User: The target is tetratricopeptide repeat protein 39A from Autobranchia, possibly a single domain: MKKKPPTQEYCRLLTLELIFLWHAFPTCTLEELRPYLDVCDMQTDPKVFHLKCLLEGSIFKELGETQMAIQCLDESIARHHGLKEDYHVPAFAQFELASVYMRDPQME

The starting design is a 94-residue minibinder: KKKKDEEAAKEFVEASASLPPLDAEEDSEEIDELLERALDGLQILALSPELSDEFLEAALKLRAQMLVLLSPGAGKAGRRFRRKQQRVLRRRRR

Backbone model:
Amino acid sequence: MKKKPPTQEYCRLLTLELIFLWHAFPTCTLEELRPYLDVCDMQTDPKVFHLKCLLEGSIFKELGETQMAIQCLDESIARHHGLKEDYHVPAFAQFELASVYMRDPQME
Amino acid sequence: KKKKDEEAAKEFVEASASLPPLDAEEDSEEIDELLERALDGLQILALSPELSDEFLEAALKLRAQMLVLLSPGAGKAGRRFRRKQQRVLRRRRR
Repeated sequence: MKKKPPTQEYCRLLTLELIFLWHAFPTCTLEELRPYLDVCDMQTDPKVFHLKCLLEGSIFKELGETQMAIQCLDESIARHHGLKEDYHVPAFAQFELASVYMRDPQME
Repeated sequence: KKKKDEEAAKEFVEASASLPPLDAEEDSEEIDELLERALDGLQILALSPELSDEFLEAALKLRAQMLVLLSPGAGKAGRRFRRKQQRVLRRRRR
């Protein structure tokens, strides 16, 4: 059985995931981060939305967009529910949420 | 533009191929430089309109190793890798 080649959009999402796994988003400038959001927004396959939302959430966190970061990270966890792969995604999303709350300790 | 992306892909593949296994005990400034070069390439290529099969194969191999080392069960090897990550990030300019 032949394996289908991945789409270029998915390849770019995986590339962005690697940057995230390096924990490198905090070292990026705002000008570098904004185009990464476009890479995430280009994804149309629901199969990758758990990953897309993790990356968007982490990027919004670094941009200082706290409400959007929490929404995306919660969505990533929810979208992973029932999947049999990418178990690292909800774990990282929970870590990113903790980081968001630590940056704004007066989140009453 | 296309030439910059091709150079970045070549740099990433070469740096990735030069790295020892990420779970190795080897620790050196050369390894930190290779990791930094790989990360620099990834940042350029994240926006590339065309990513080669050669790049993707190298990236997936690196991803698989990172996911193992970043898991809670990775032990000492995971802690060593996270220290390498922190050193590389400290060397980068904002």

How does it sit on the target?

Expert: The binder's second and third helices cover a largely nonpolar target patch formed by T15, L18, I19, L21 and W22. The loop between them makes backbone hydrogen bonds to target Q8 and R12, and the fourth helix reaches target H23, A24 and T27. All structures and binding effects here are computed and would need experiments to confirm them.

User: Binder R92, in the fourth helix, grazes target T27. Following R92K, how does binding compare with the start?

Expert: It is predicted to be comparable, so the start remains the working design. Lysine makes no lasting contact, suggesting that the original touch contributes little.

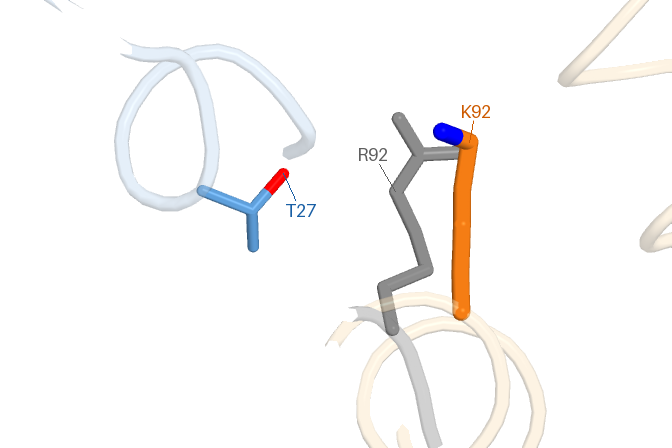
R92K beside target T27, with the old side chain gray, the new one orange and target residues blue. These views use one predicted model apiece and draw its polar contacts as dashes; the text goes by what most predictions agree on, which may be fewer bonds.

User: Binder L42 rests against target T15, L18, I19 and W22, while the P49 backbone bonds to target R12. With L42E and P49E swapped in, does the binder hold on differently?

Expert: Yes, it loses much of its predicted hold. E42 has no stable contact, E49 only brushes target Q8, and the binder shifts. A charge probably suits the nonpolar patch poorly, though either substitution could contribute.

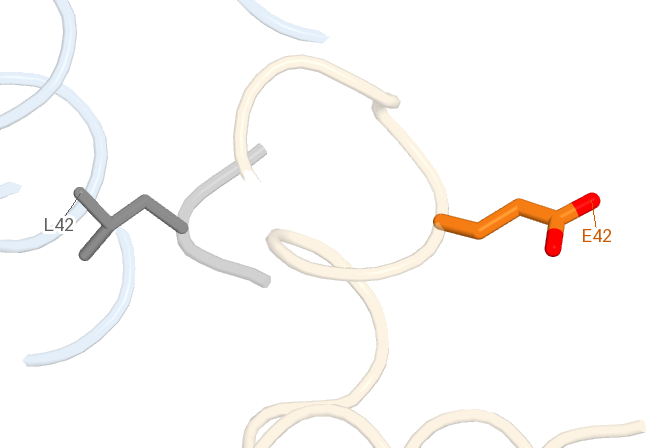
L42E, with the old binder laid onto the new pose.

User: Binder L39, in the second helix, touches target I19, W22 and A24. True or false: L39V changes binding very little.

Expert: True, as modelled, and it is not kept. Valine retains only target W22, while binder F81 gains contact with that ring. Leucine's longer reach appears dispensable.

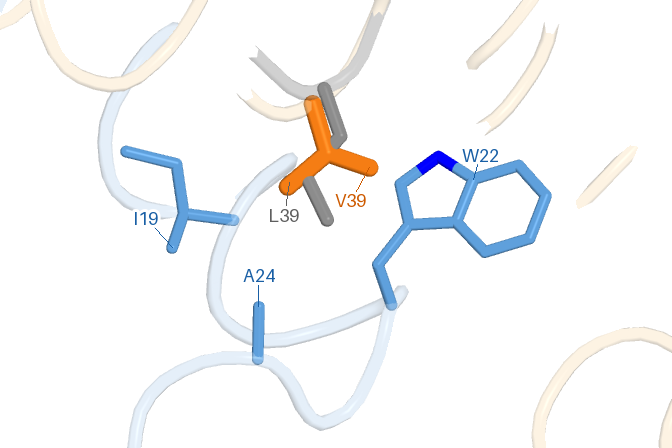
L39V with target I19, W22 and A24.

User: Binder L42 covers the nonpolar patch, and L51 lies against target C11 and R12, its backbone bonded to Q8. Does L42K with L51V strengthen the hold?

Expert: No, predicted binding gets far weaker. V51 meets target P6, Q8 and C11, but K42 loses the patch. Both charges at 42 accompany large losses, plausibly because burying either means stripping away water, although neither is tested alone.

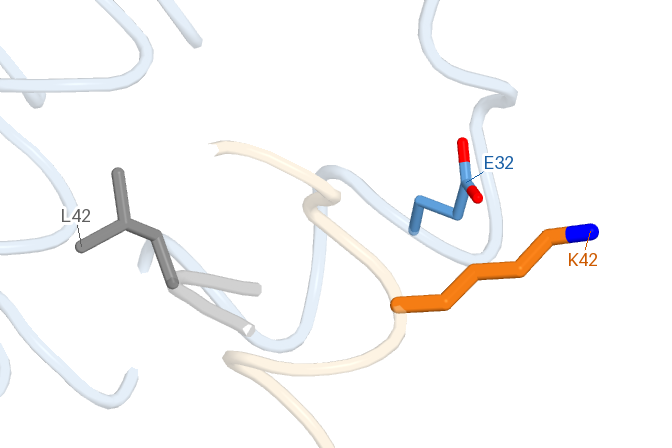
L42K near target E32, with the old binder laid onto the new pose.

User: The backbone of binder S48 bonds to target R12, and F55 leans on target T15. Do S48T and F55L make the binder stickier?

Expert: No, it is predicted to be less sticky. T48 preserves the bond, but L55 loses steady contact. Leucine may be too short to replace the ring, though threonine could share the blame.

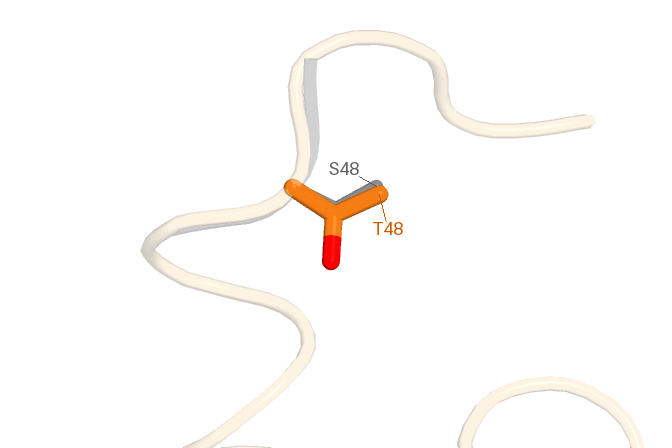
S48T in close-up.

User: Binder V88, in the fourth helix, skims target W22. How does V88I compare with the working design?

Expert: Computed binding is similar, and V88 stays. Isoleucine also just skims the ring, so the extra carbon seems to add little.

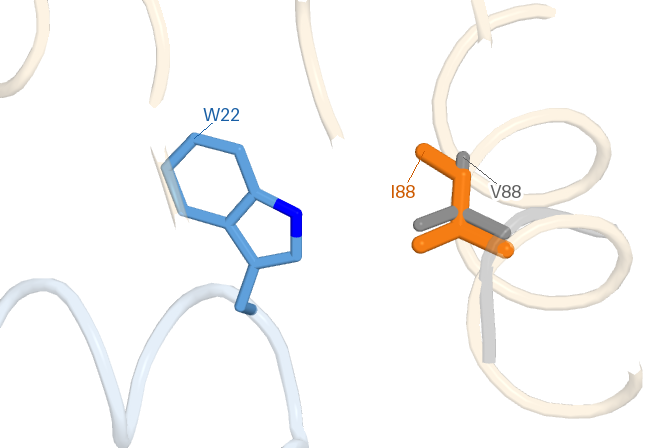
V88I beside target W22.

User: Binder L45, in the second helix, lightly touches target R12 and T15. Does the L45F variant hold on any differently?

Expert: Yes, it is predicted to lose hold. Phenylalanine only grazes target T15, and the bond to target Q8 passes from binder L51 to P49. The bulky ring may disturb the neighboring loop.

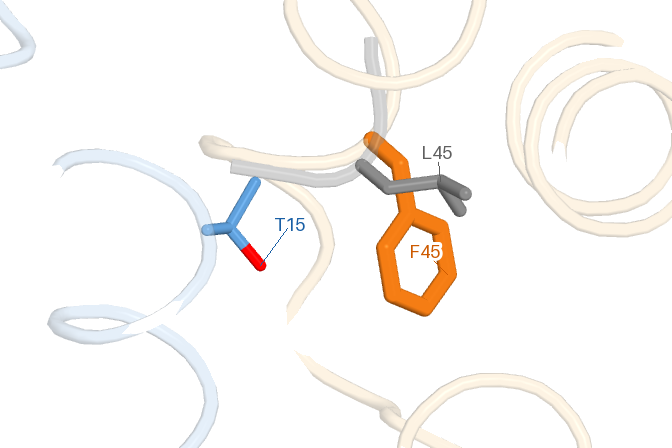
L45F beside target T15.

User: Binder L39 contacts target I19, W22 and A24, and F55 contacts target T15. True or false: L39I with F55Y changes little.

Expert: False; predicted binding improves, and this becomes the working design. I39 keeps target W22, Y55 hydrogen-bonds to target T15, and binder A46 gains target L16. Pairing tyrosine's hydroxyl with threonine's is a plausible benefit, but neither substitution is isolated.

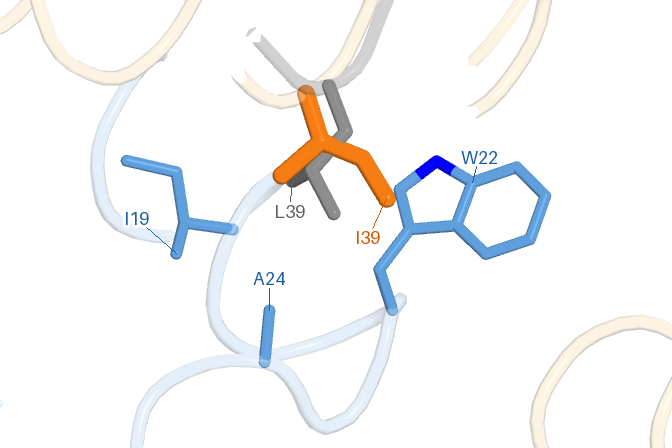
L39I with target I19, W22 and A24.

User: In the binder's loop, P49 bonds to target R12, and L51 engages target Q8, C11 and R12. Do P49K and L51E strengthen binding?

Expert: No, modelled binding weakens. Both positions lose their contacts and the binder repositions. Proline's rigidity and leucine's nonpolar packing may help present the loop backbone to the target.

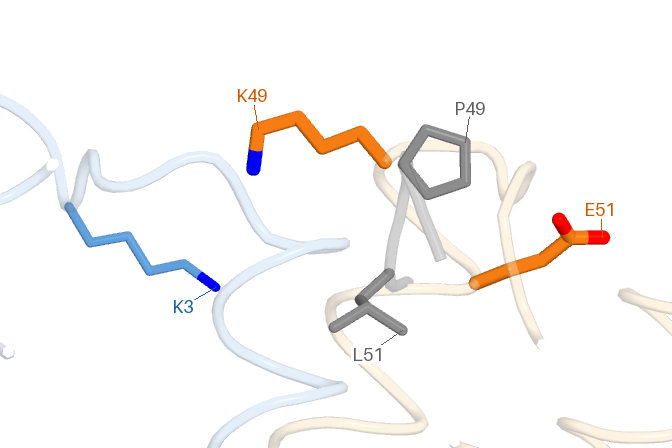
L51E and P49K near target K3, with the old binder laid onto the new pose.

User: Binder E36 has no regular target partner, while Q85 bonds to the backbone of target L21 and touches W22. Do E36V and Q85R make it stickier?

Expert: Yes, stickier by prediction, and both join the working design. R85 keeps those contacts and adds target H23, while V36 stays unengaged. Arginine's reach may help, but so might removing the charge at 36.

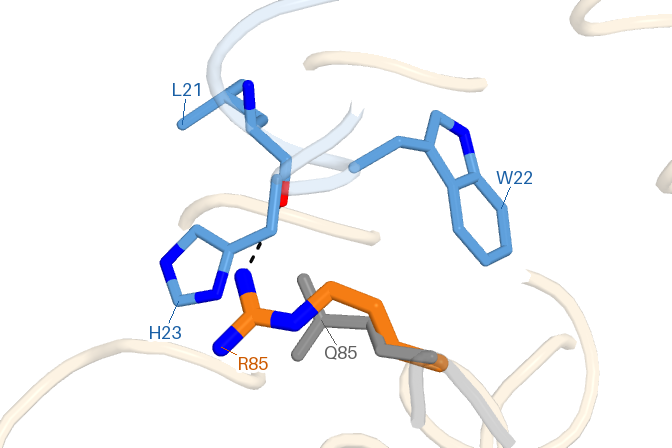
Q85R with target L21, W22 and H23.

User: Binder S48 bonds to target R12, and R85 meets target L21, W22 and H23. Following S48P and R85P, how does binding compare?

Expert: It is predicted to be far worse. Both positions lose their hydrogen bonds and the binder moves, although P85 touches target W22, H23 and A24. Proline restricts the backbone and lacks an amide hydrogen, so it could distort the loop, the fourth helix or both.

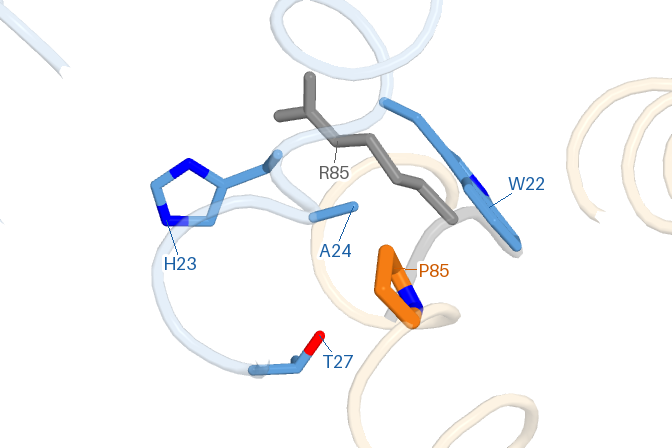
R85P with target W22, H23, A24 and T27, the old binder laid onto the new pose.

User: Binder E50 brushes target Q8 and R12. Binder R63 lies along target L14, E17 and L18, forming salt bridges with E17 and D86. Do E50M and R63Q alter the hold?

Expert: Yes, the predicted hold is far poorer. No reliable placement emerges, so the new contacts are unknown. Neutral glutamine cannot form those salt bridges, a likely cause, though E50M may contribute.

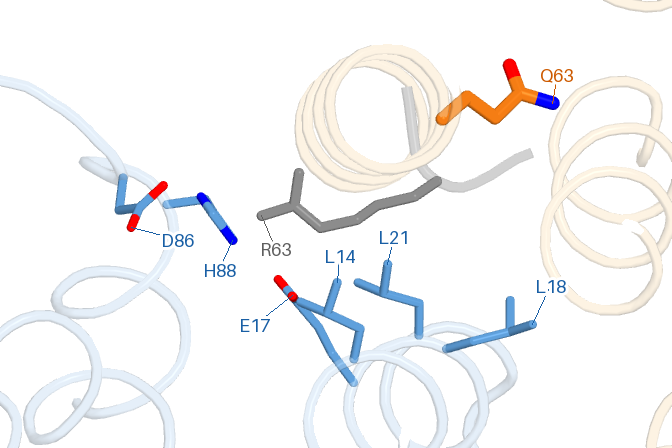
R63Q with target residues including L14, E17, L18 and D86.

User: Binder L42 now touches target T15, L18 and I19. True or false: L42M changes binding very little.

Expert: True, according to the predictions, so leucine stays. Methionine reaches the same residues, supporting the idea that this site needs a nonpolar side chain of about this size.

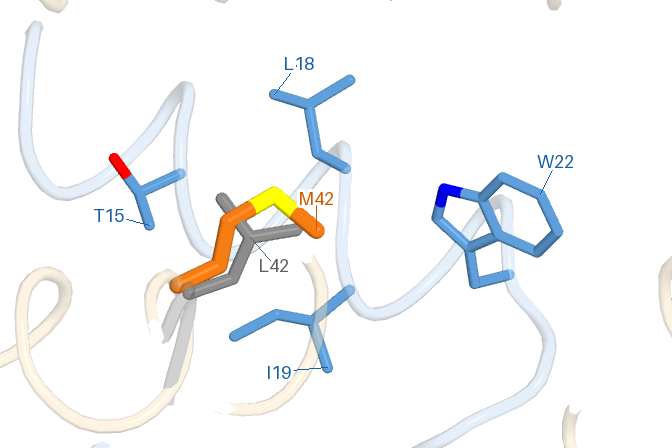
L42M with target T15, L18, I19 and W22.

User: Binder A46 sits against target T15, L16 and Y36, and L51 against target Q8, C11 and R12. Do A46V and L51P strengthen the hold?

Expert: No, it is expected to weaken. V46 adds target I19, but P51 keeps only target C11, and binder P49 loses its bond to target R12. Proline's inability to donate a backbone hydrogen bond may matter, as may crowding by valine.

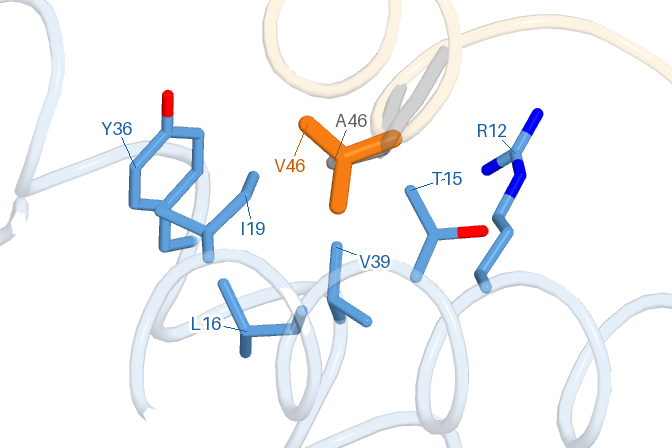
A46V with target residues including T15, L16, I19 and Y36.

User: Binder K1 makes no persistent target contact. Does K1S make the binder stickier?

Expert: Yes, it is computed to be stickier, and K1S enters the working design. Serine makes no steady contact either, so the contacts do not explain the gain.

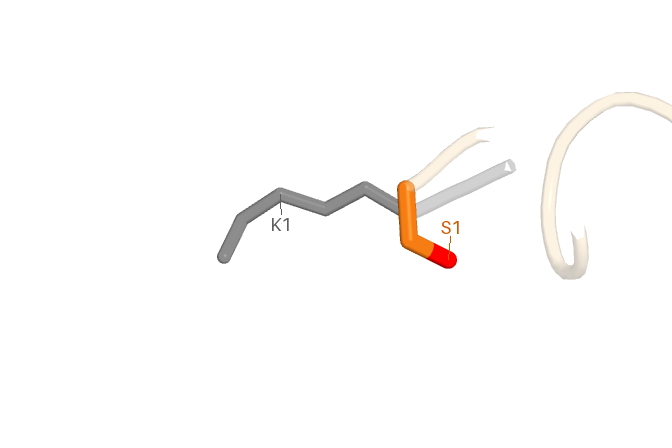
K1S in close-up.

User: Binder L60, in the third helix, just reaches target L14. How does L60Q compare?

Expert: Predicted binding is comparable, and L60 stays. Glutamine settles against target L14, suggesting that this peripheral site tolerates a polar group.

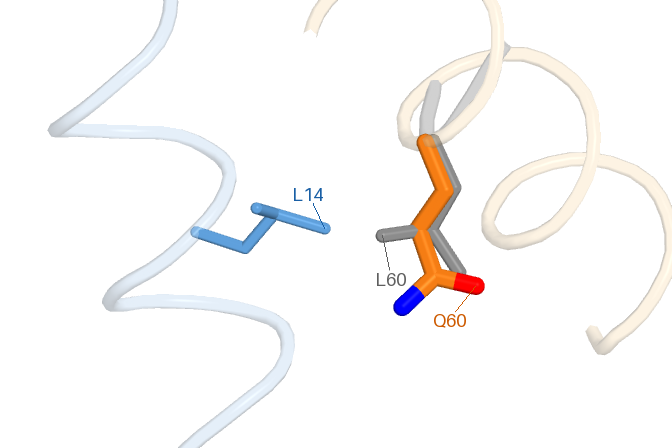
L60Q beside target L14.

User: Binder R85 lies against target W22 and H23, hydrogen-bonding to H23 and the L21 backbone. Does R85T hold on differently?

Expert: Not really; the modelled hold is about the same, and R85 stays. Threonine keeps only target W22, which binder L42 regains and binder L22 loses. Arginine's hydrogen bonds therefore seem dispensable, so their loss alone is unlikely to explain the double-proline result.

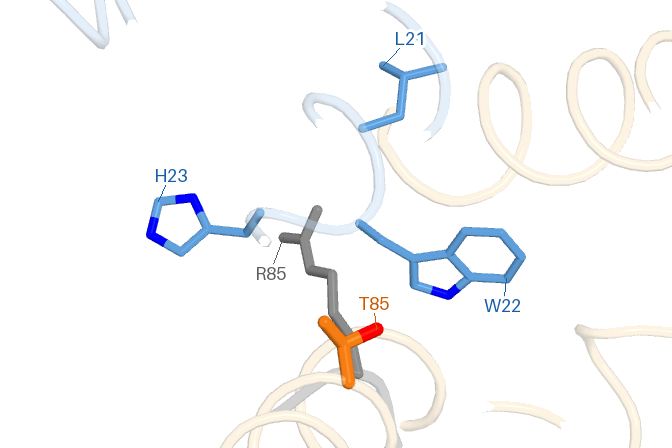
R85T with target L21, W22 and H23.

User: Which design is best overall?

Expert: The one carrying K1S, E36V, L39I, F55Y and Q85R, with a confidently modelled interface and far better predicted binding than the start: SKKKDEEAAKEFVEASASLPPLDAEEDSEEIDELLVRAIDGLQILALSPELSDEYLEAALKLRAQMLVLLSPGAGKAGRRFRRKRQRVLRRRRR

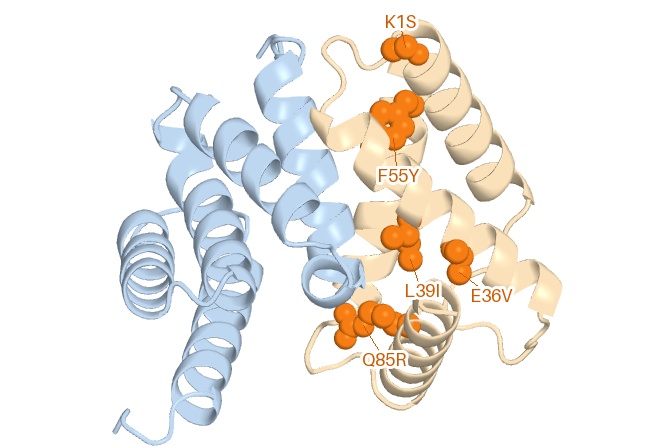
The final complex, with the target pale blue, the binder pale orange and changed side chains as orange spheres.

User: What does this target want from a binder?

Expert: The predictions favor leucine or methionine at binder position 42 against target T15, L18 and I19, and a branched nonpolar residue at 39 against target W22. Around these, they favor tyrosine at 55 bonding to target T15, arginine at 63 pairing with target E17 and D86, and a loop retaining S48, P49 and L51 to engage target Q8 and R12. Binder positions 60, 85, 88 and 92 allow some latitude.

They disfavor charge at binder position 42, phenylalanine at 45, leucine at 55, loss of the positive charge at 63, charged replacements at 49 and 51, and new prolines in that loop or the fourth helix. Apart from L45F, these warnings come from paired substitutions, so each position's share remains an inference.